The target was a DUF2141 domain-containing protein from Pseudomonadota.

Target sequence: MKRLAILAMLLIATYTQAGELKLELYGQGLAGSQIRVAVYSANAPEQFPRGEKFYRGTASEASSDRLIVLLPDLPSGRYAVAVYADNNRNGRLDRNFLGVPTEIYGFSNNARGRFGPPGFAEAAFELGDGTVAQSIHLK

Starting antibody Fv, with VH and VL each numbered sequentially: VH: QVQLVQSGAEVKKPGASVKVSCKAFGYTFTDYVLHWVRQAPGQGLEWVGWINPLDGKTRYAQKFQGRVTMTRDTSISTAYMELSRLRSDDTAVYYCARYGNVFNDSLVSWGQGTMVTVSS VL: DIQMTQSPSSVSASVGDRVTIACQASQYIGNSLNWYQQRPGKAPQLLIYAASYLASGVPSRFSGSGSGTDFTLTINSLQPEDFATYYCQQSYSDPFTFGGGTKLEIK

Predicted complex (target, then binder):
């Protein structure tokens, strides 16, 4: 018991396992926009996708209707991703008068909600110490 | 931990210009839009505009168009707001604030504010 | 520009009271309505976003409701630290506009 606990603590203290997330983003209307990504961790699943306490966010320029975004150095664990195409560069997912987004967006696992975004569980995936690909269709 | 640290108070004469800085800590500066909001003494909040630090694009409230210039220096994670042809009614505290994310369209983190006083 | 009308402009209340603050938009804004708290001498802080979602660290005695044009901030069981000025703000379209503020004072 103590020997196994000491060994496990030494392994944790010596090396932090980290992986890479490869986002393969595509959709009609991606070209010419800034693609905004928010990565949420399982540490606070209630934050997904509206909370301001996400694990990592990025913004990238898209020159075509396909974009690869690489997110290195993510600790091993469970994550969910929200992404949208910011066409007018205001940093906001624009909505019509019904509250429906007018810019294309997507979530990991291509998850969908019935009357809003999906929950963390539907969008969640495991990341180890390798590269995990997530293909997301923004629409 | 997100933090926005602004430059110190300024006293200016009418007709002068002022340039307020806002240095970002605890996040990647180019990944979020920054807003500027001002508050005259004893008054409410008034939106001045925003800057997208990734490409430098800006949008200004109509009343400031032609007098305000927002810029950034990505090498030091710092945004700037310059207001020219100052008038006494430009006396206010000027705040920078970081915009939220994907499904959060609010001003989630605010700088401490910079008092700009315009007097003869 | 979207006009935001906030009422009342001030309210006096005691610790333990329930207070409601109203905010009305001049046009439909869906749920693109945020609430900020500003304590004297401090920067505003996000309180509620998307009409009804509490920002991180905000006590559950605060709640927001409404959609469309009519919105309400409710503070149940006022605490001494709640005496501040409250602003609503629409984030539906540029320019972002704020309500005139409601100063909450101790009675």

Every structure and binding effect described here was computed rather than measured.

Step 1 changed D to W at VH position 55 and N to W at VH position 104 in the starting Fv, the initial template (the best design so far). VH D55 had bonded to target Q34 and R89, and VH N104 to the target R50 backbone. With both installed, the Fv was predicted to be a far inferior binder. It could not be placed reliably on the target, leaving the cause unresolved.

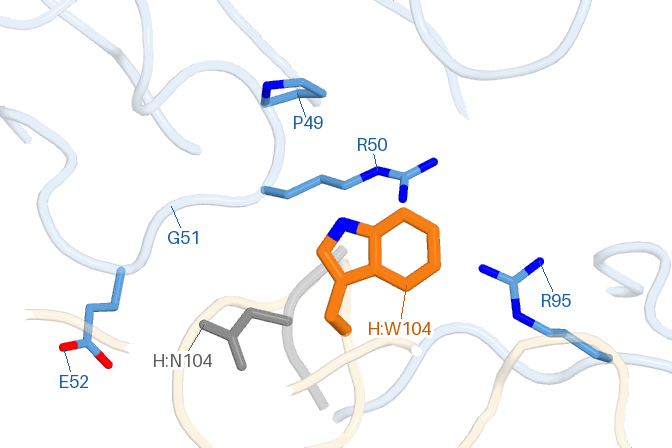
N to W at VH position 104 near target R50, G51 and E52, with the old side chain gray, the new one orange and target residues blue. These views use one predicted model apiece and draw its polar contacts as dashes; the text goes by what most predictions agree on, which may be fewer bonds.

Step 2 changed N to F at VH position 101, which had rested against target F54. According to the structural model, this decreased binding. The ring added contacts with target R36, V37, A38, G57 and T58, while VH D31 lost target G57. Its bulk may have crowded these strands.

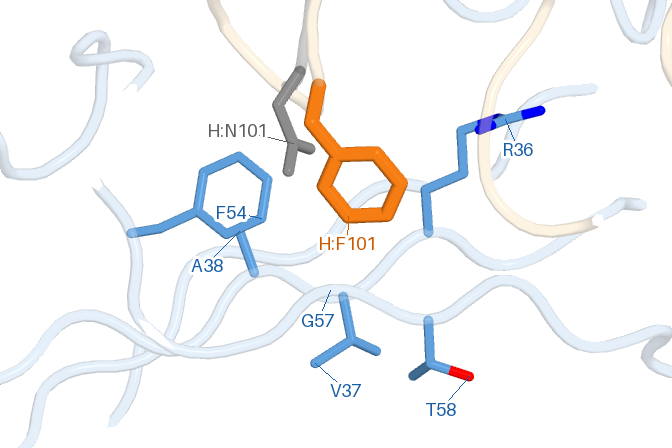
N to F at VH position 101, with target R36, A38, F54 and G57.

Step 3 changed N to D at VL position 31, which had no persistent target contact. Predicted affinity increased, and this variant became the template. The aspartate formed a salt bridge with target R50, which VL Y53 released. Pairing that positive charge probably explained the gain, although VH Y32 and N101 also acquired hydrogen bonds to the target backbone.

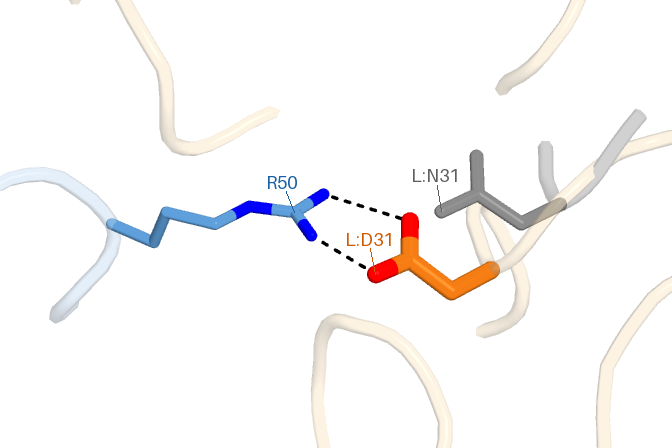
N to D at VL position 31, with target R50.

Step 4 made three VH substitutions: D to W at position 31, Y to T at 32 and N to W at 101. The old residues had touched target R36, V37, F54 and G57 through A59. Applied to the template, the set was computed to disfavor binding. Both tryptophans made broad contacts, but VH T32 only grazed target R36. VH W101 took over target R36 through A38 from VH V102, again suggesting crowding, though no substitution was isolated.

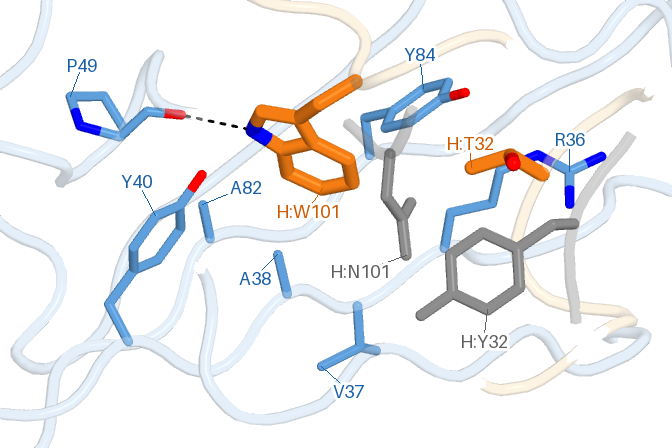
N to W at VH position 101 and Y to T at VH position 32, with target R36, A38 and Y84.

Step 5 changed D to N at VH position 31 and N to P at VH position 101. The aspartate had contacted target R36, T58 and A59, and the asparagine target V37 and F54. With the pair installed, the Fv was a superior binder in the prediction and became the template. VH N31 added a hydrogen bond to the target G57 backbone, while VH P101 kept only target F54. Proline may have stiffened CDR-H3 in a suitable shape, but the contributions were not separated.

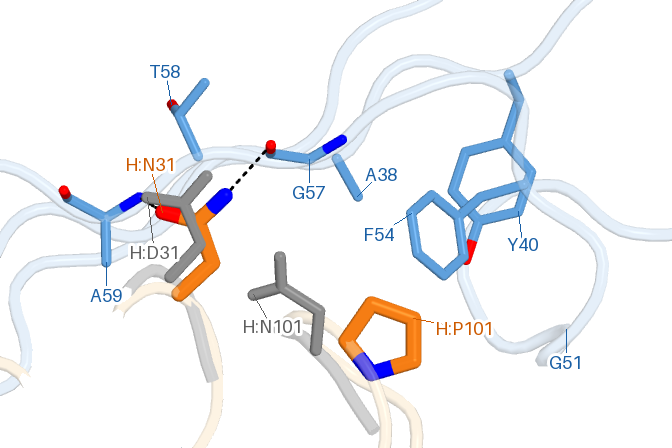
D to N at VH position 31 and N to P at VH position 101, with target F54, G57 and A59.

Step 6 changed Y to G at VH position 99, F to H at VH position 103 and F to M at VL position 96. VH Y99 and VL F96 had lain against target R92, and VH F103 among target P49, R50, A82, L93, Y105 and F107. The model indicated decreased binding. Glycine made no lasting contact, methionine made little, and histidine lost target A82, Y105 and F107. Reduced hydrophobic packing was a plausible cause.

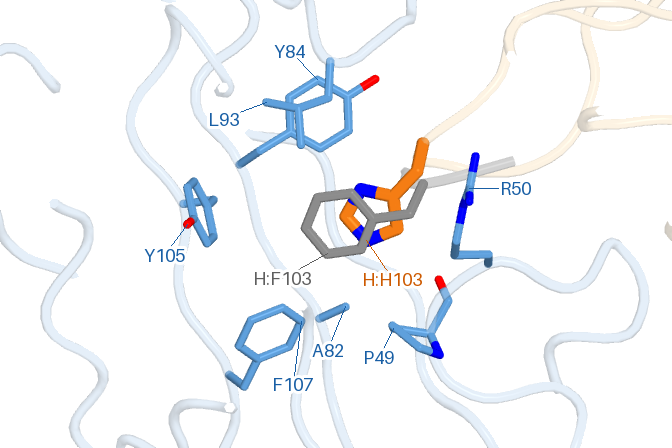
F to H at VH position 103, with target P49, L93, Y105 and F107.

Step 7 changed Y to D at VH position 99, V to M at VH position 102 and D to Q at VL position 94. The tyrosine had covered target G91 and R92, the valine had spanned target R36 to A38 and A82 to Y84, and the aspartate had paired with target R92. Predicted affinity fell sharply relative to the template. Methionine held only the second stretch, and the other two residues left target R92. Those losses probably outweighed a new salt bridge from VH D105 to that arginine.

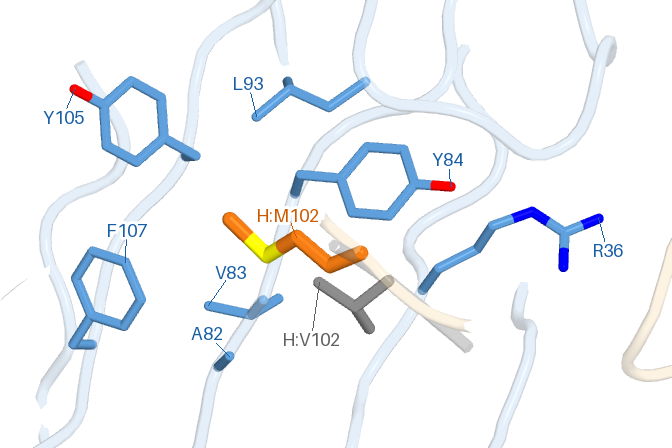
V to M at VH position 102, with target R36, A82, V83 and Y84.

Step 8 changed W to A at VH position 50, which had packed against target R89 and N90. Applied to the template, this strongly disfavored modelled binding. Alanine made no stable contact, and VH R59 now met target N90, close to the like-charged target R92. The broad indole ring appeared important for supporting this loop.

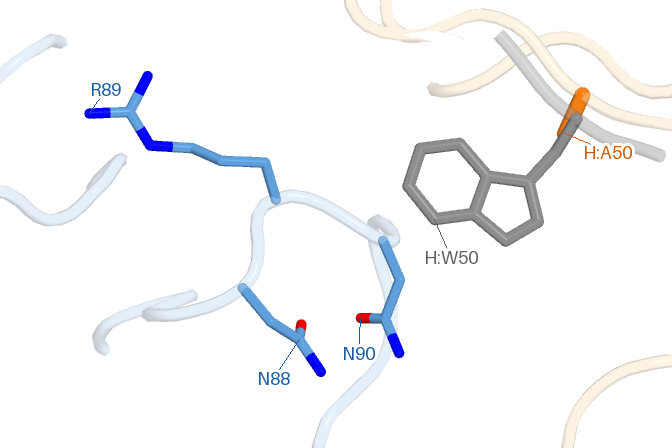
W to A at VH position 50, with target N88, R89 and N90.

Step 9 changed A to I at VL position 55, which had brushed target E52. With isoleucine installed, the Fv was expected to be a roughly equivalent binder, and the template stayed. VL I55 packed against target E52 as VH V108 lost it, apparently trading one contact for another.

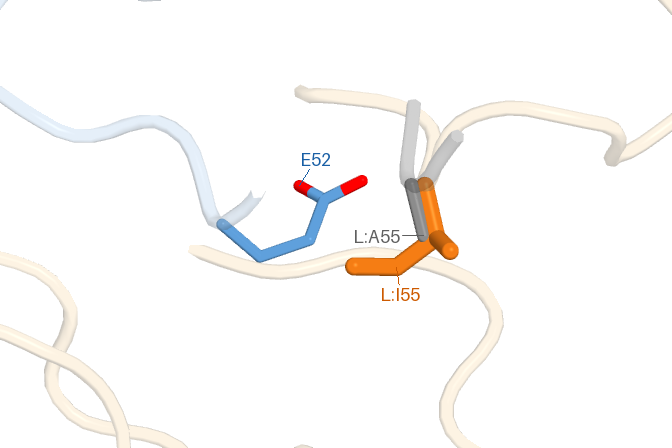
A to I at VL position 55, with target E52.

Step 10 changed K to F at VH position 57 and F to M at VL position 96. The lysine had bonded to the target N88 backbone and lain along target R89, while VL F96 had touched target R92. According to the model, binding was essentially unaffected, and neither substitution was kept. VH F57 retained only target R89 and VL M96 lost contact, suggesting that the missing interactions were minor or offset elsewhere.

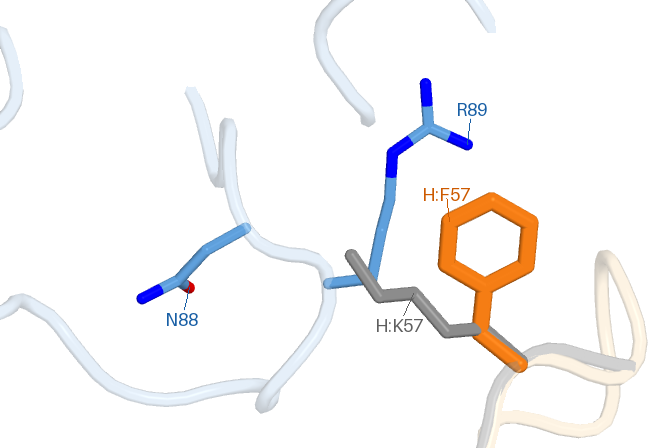
K to F at VH position 57, with target N88 and R89.

Step 11 changed S to Y at VL position 91, which had scarcely reached target R92. Computed affinity was about maintained, so the template stood. The residue bonded to target R92 through its backbone, which required no aromatic ring. Hydrogen bonds lost at VL S56 and Y92 may have cancelled any benefit.

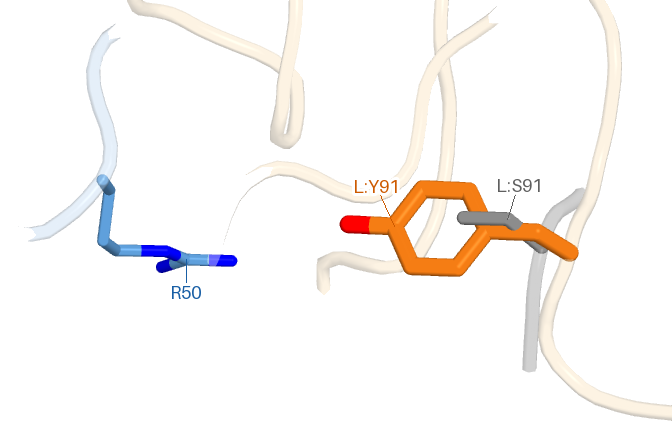
S to Y at VL position 91, with target R50.

Step 12 changed N to E at VH position 52, which had hydrogen-bonded to target Q34 and the target R89 backbone. On the template, this was predicted to disfavor binding heavily. No dependable structure emerged. Glutamate is longer, cannot donate hydrogen bonds as the amide does, and adds charge near VH D55, any of which might have mattered.

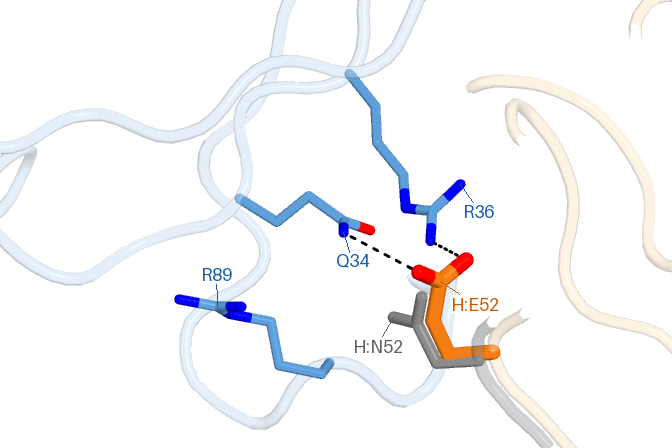
N to E at VH position 52, with target Q34, R36 and R89.

Step 13 changed Y to L at VH position 99, G to V at VL position 30 and Y to S at VL position 92. VH Y99 had covered target G91 and R92, VL G30 had lacked a regular partner, and VL Y92 had bonded to the target backbone at N96, F97 and G99. With all three installed, the Fv was modelled as a superior binder and became the template. Leucine preserved the old packing, valine reached target G99, and serine gave up the backbone bonds. VH F103 also gained a backbone hydrogen bond to target R50. Aliphatic packing may have let the loops settle better, but no single substitution could be credited.

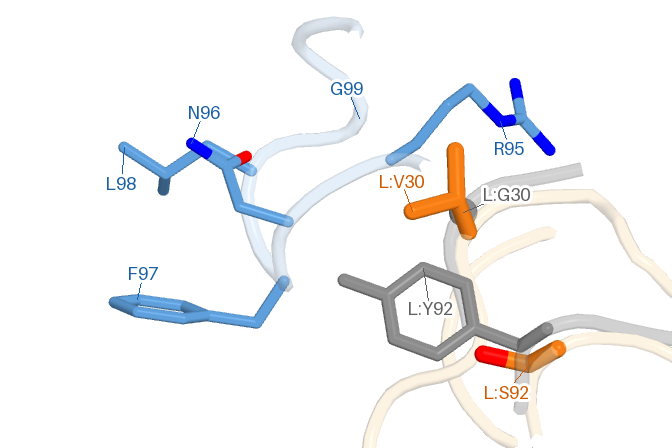
Y to S at VL position 92 and G to V at VL position 30, with target N96, F97 and G99.

Step 14 changed L to H at VH position 99, Y to K at VL position 49 and S to Q at VL position 92. The leucine had touched target G91 and R92, the tyrosine target R50 and G51, and the serine, faintly, target R92. The model left binding about unchanged, and the set was not kept. Histidine and glutamine bonded to the target G91 and R95 backbones, respectively, and lysine paired with target E52. Losses elsewhere, including the salt bridge from VL D31 to target R50, probably balanced these gains.

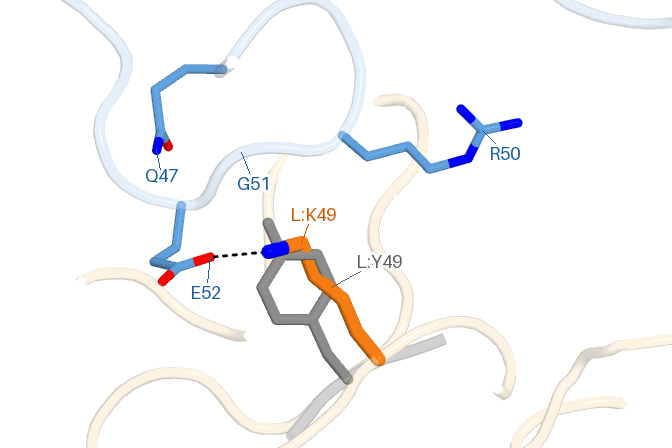
Y to K at VL position 49, with target R50, G51 and E52.

Step 15 changed N to D at VH position 31 and K to G at VH position 57. The asparagine had contacted target R36 and G57 through A59, and the lysine target N88 and R89. Predicted affinity stayed near that of the template, which was retained. The bond to target G57 and both lysine contacts disappeared, so they seemed dispensable. This pointed tentatively to proline as the main contributor in step 5.

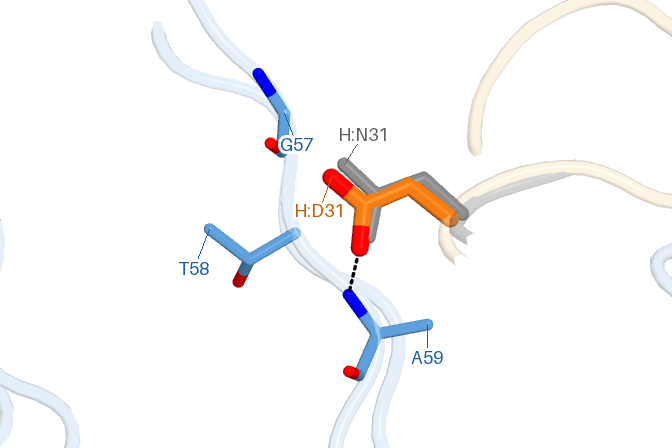
N to D at VH position 31, with target G57, T58 and A59.

Step 16 changed N to D at VH position 52 and G to Y at VH position 100. The asparagine had bonded to target Q34 and R89, and the glycine had skimmed target G91. Applied to the template, the pair greatly disfavored predicted binding. No trustworthy placement was obtained. Losing the amide would have been consistent with step 12, but the bulky tyrosine could also have been responsible.

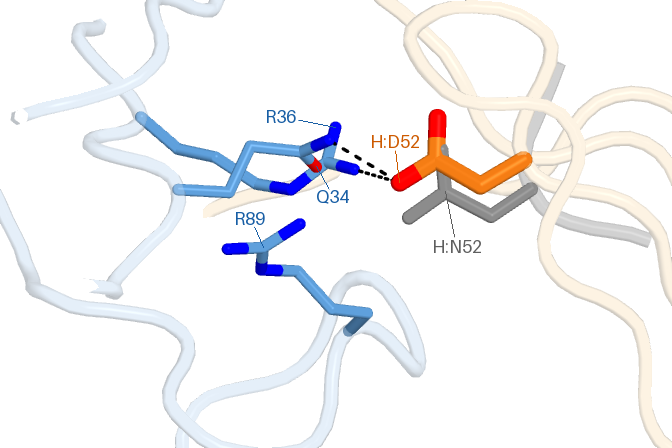
N to D at VH position 52, with target Q34, R36 and R89.

The best design overall came from step 13 and was predicted to bind far better than the starting Fv. It carried the new residues VH N31, L99 and P101 and VL V30, D31 and S92.

Its sequence: VH: QVQLVQSGAEVKKPGASVKVSCKAFGYTFTNYVLHWVRQAPGQGLEWVGWINPLDGKTRYAQKFQGRVTMTRDTSISTAYMELSRLRSDDTAVYYCARLGPVFNDSLVSWGQGTMVTVSS VL: DIQMTQSPSSVSASVGDRVTIACQASQYIVDSLNWYQQRPGKAPQLLIYAASYLASGVPSRFSGSGSGTDFTLTINSLQPEDFATYYCQQSSSDPFTFGGGTKLEIK

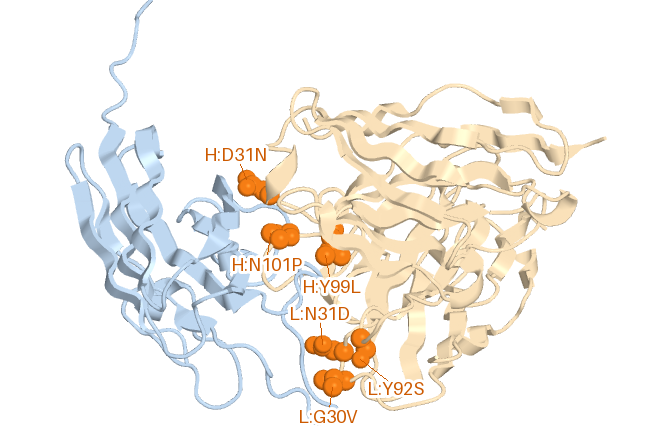
The whole final complex, with the target pale blue, the binder pale orange and side chains differing from the start as orange spheres.

The predictions favored a hydrophobic CDR-H3, with compact VH V102 between the target strands bearing R36 and Y84, and aromatic VH F103 against target L93, Y105 and F107, although both were varied only in combinations. Around target Q34, R89 and N90, they favored the large ring of VH W50 and the neutral amide of VH N52. Acidic residues suited the target's arginines, most clearly VL D31 at R50 and, less certainly, VL D94 at R92 and VH D55 at R89. Modest nonpolar side chains at VH 99, VH 101 and VL 30 accompanied predicted gains, whereas VH 57 appeared tolerant. The predictions argued against aromatics at VH 101, acids at VH 52, truncation of VH W50, and new contacts that merely displaced existing ones.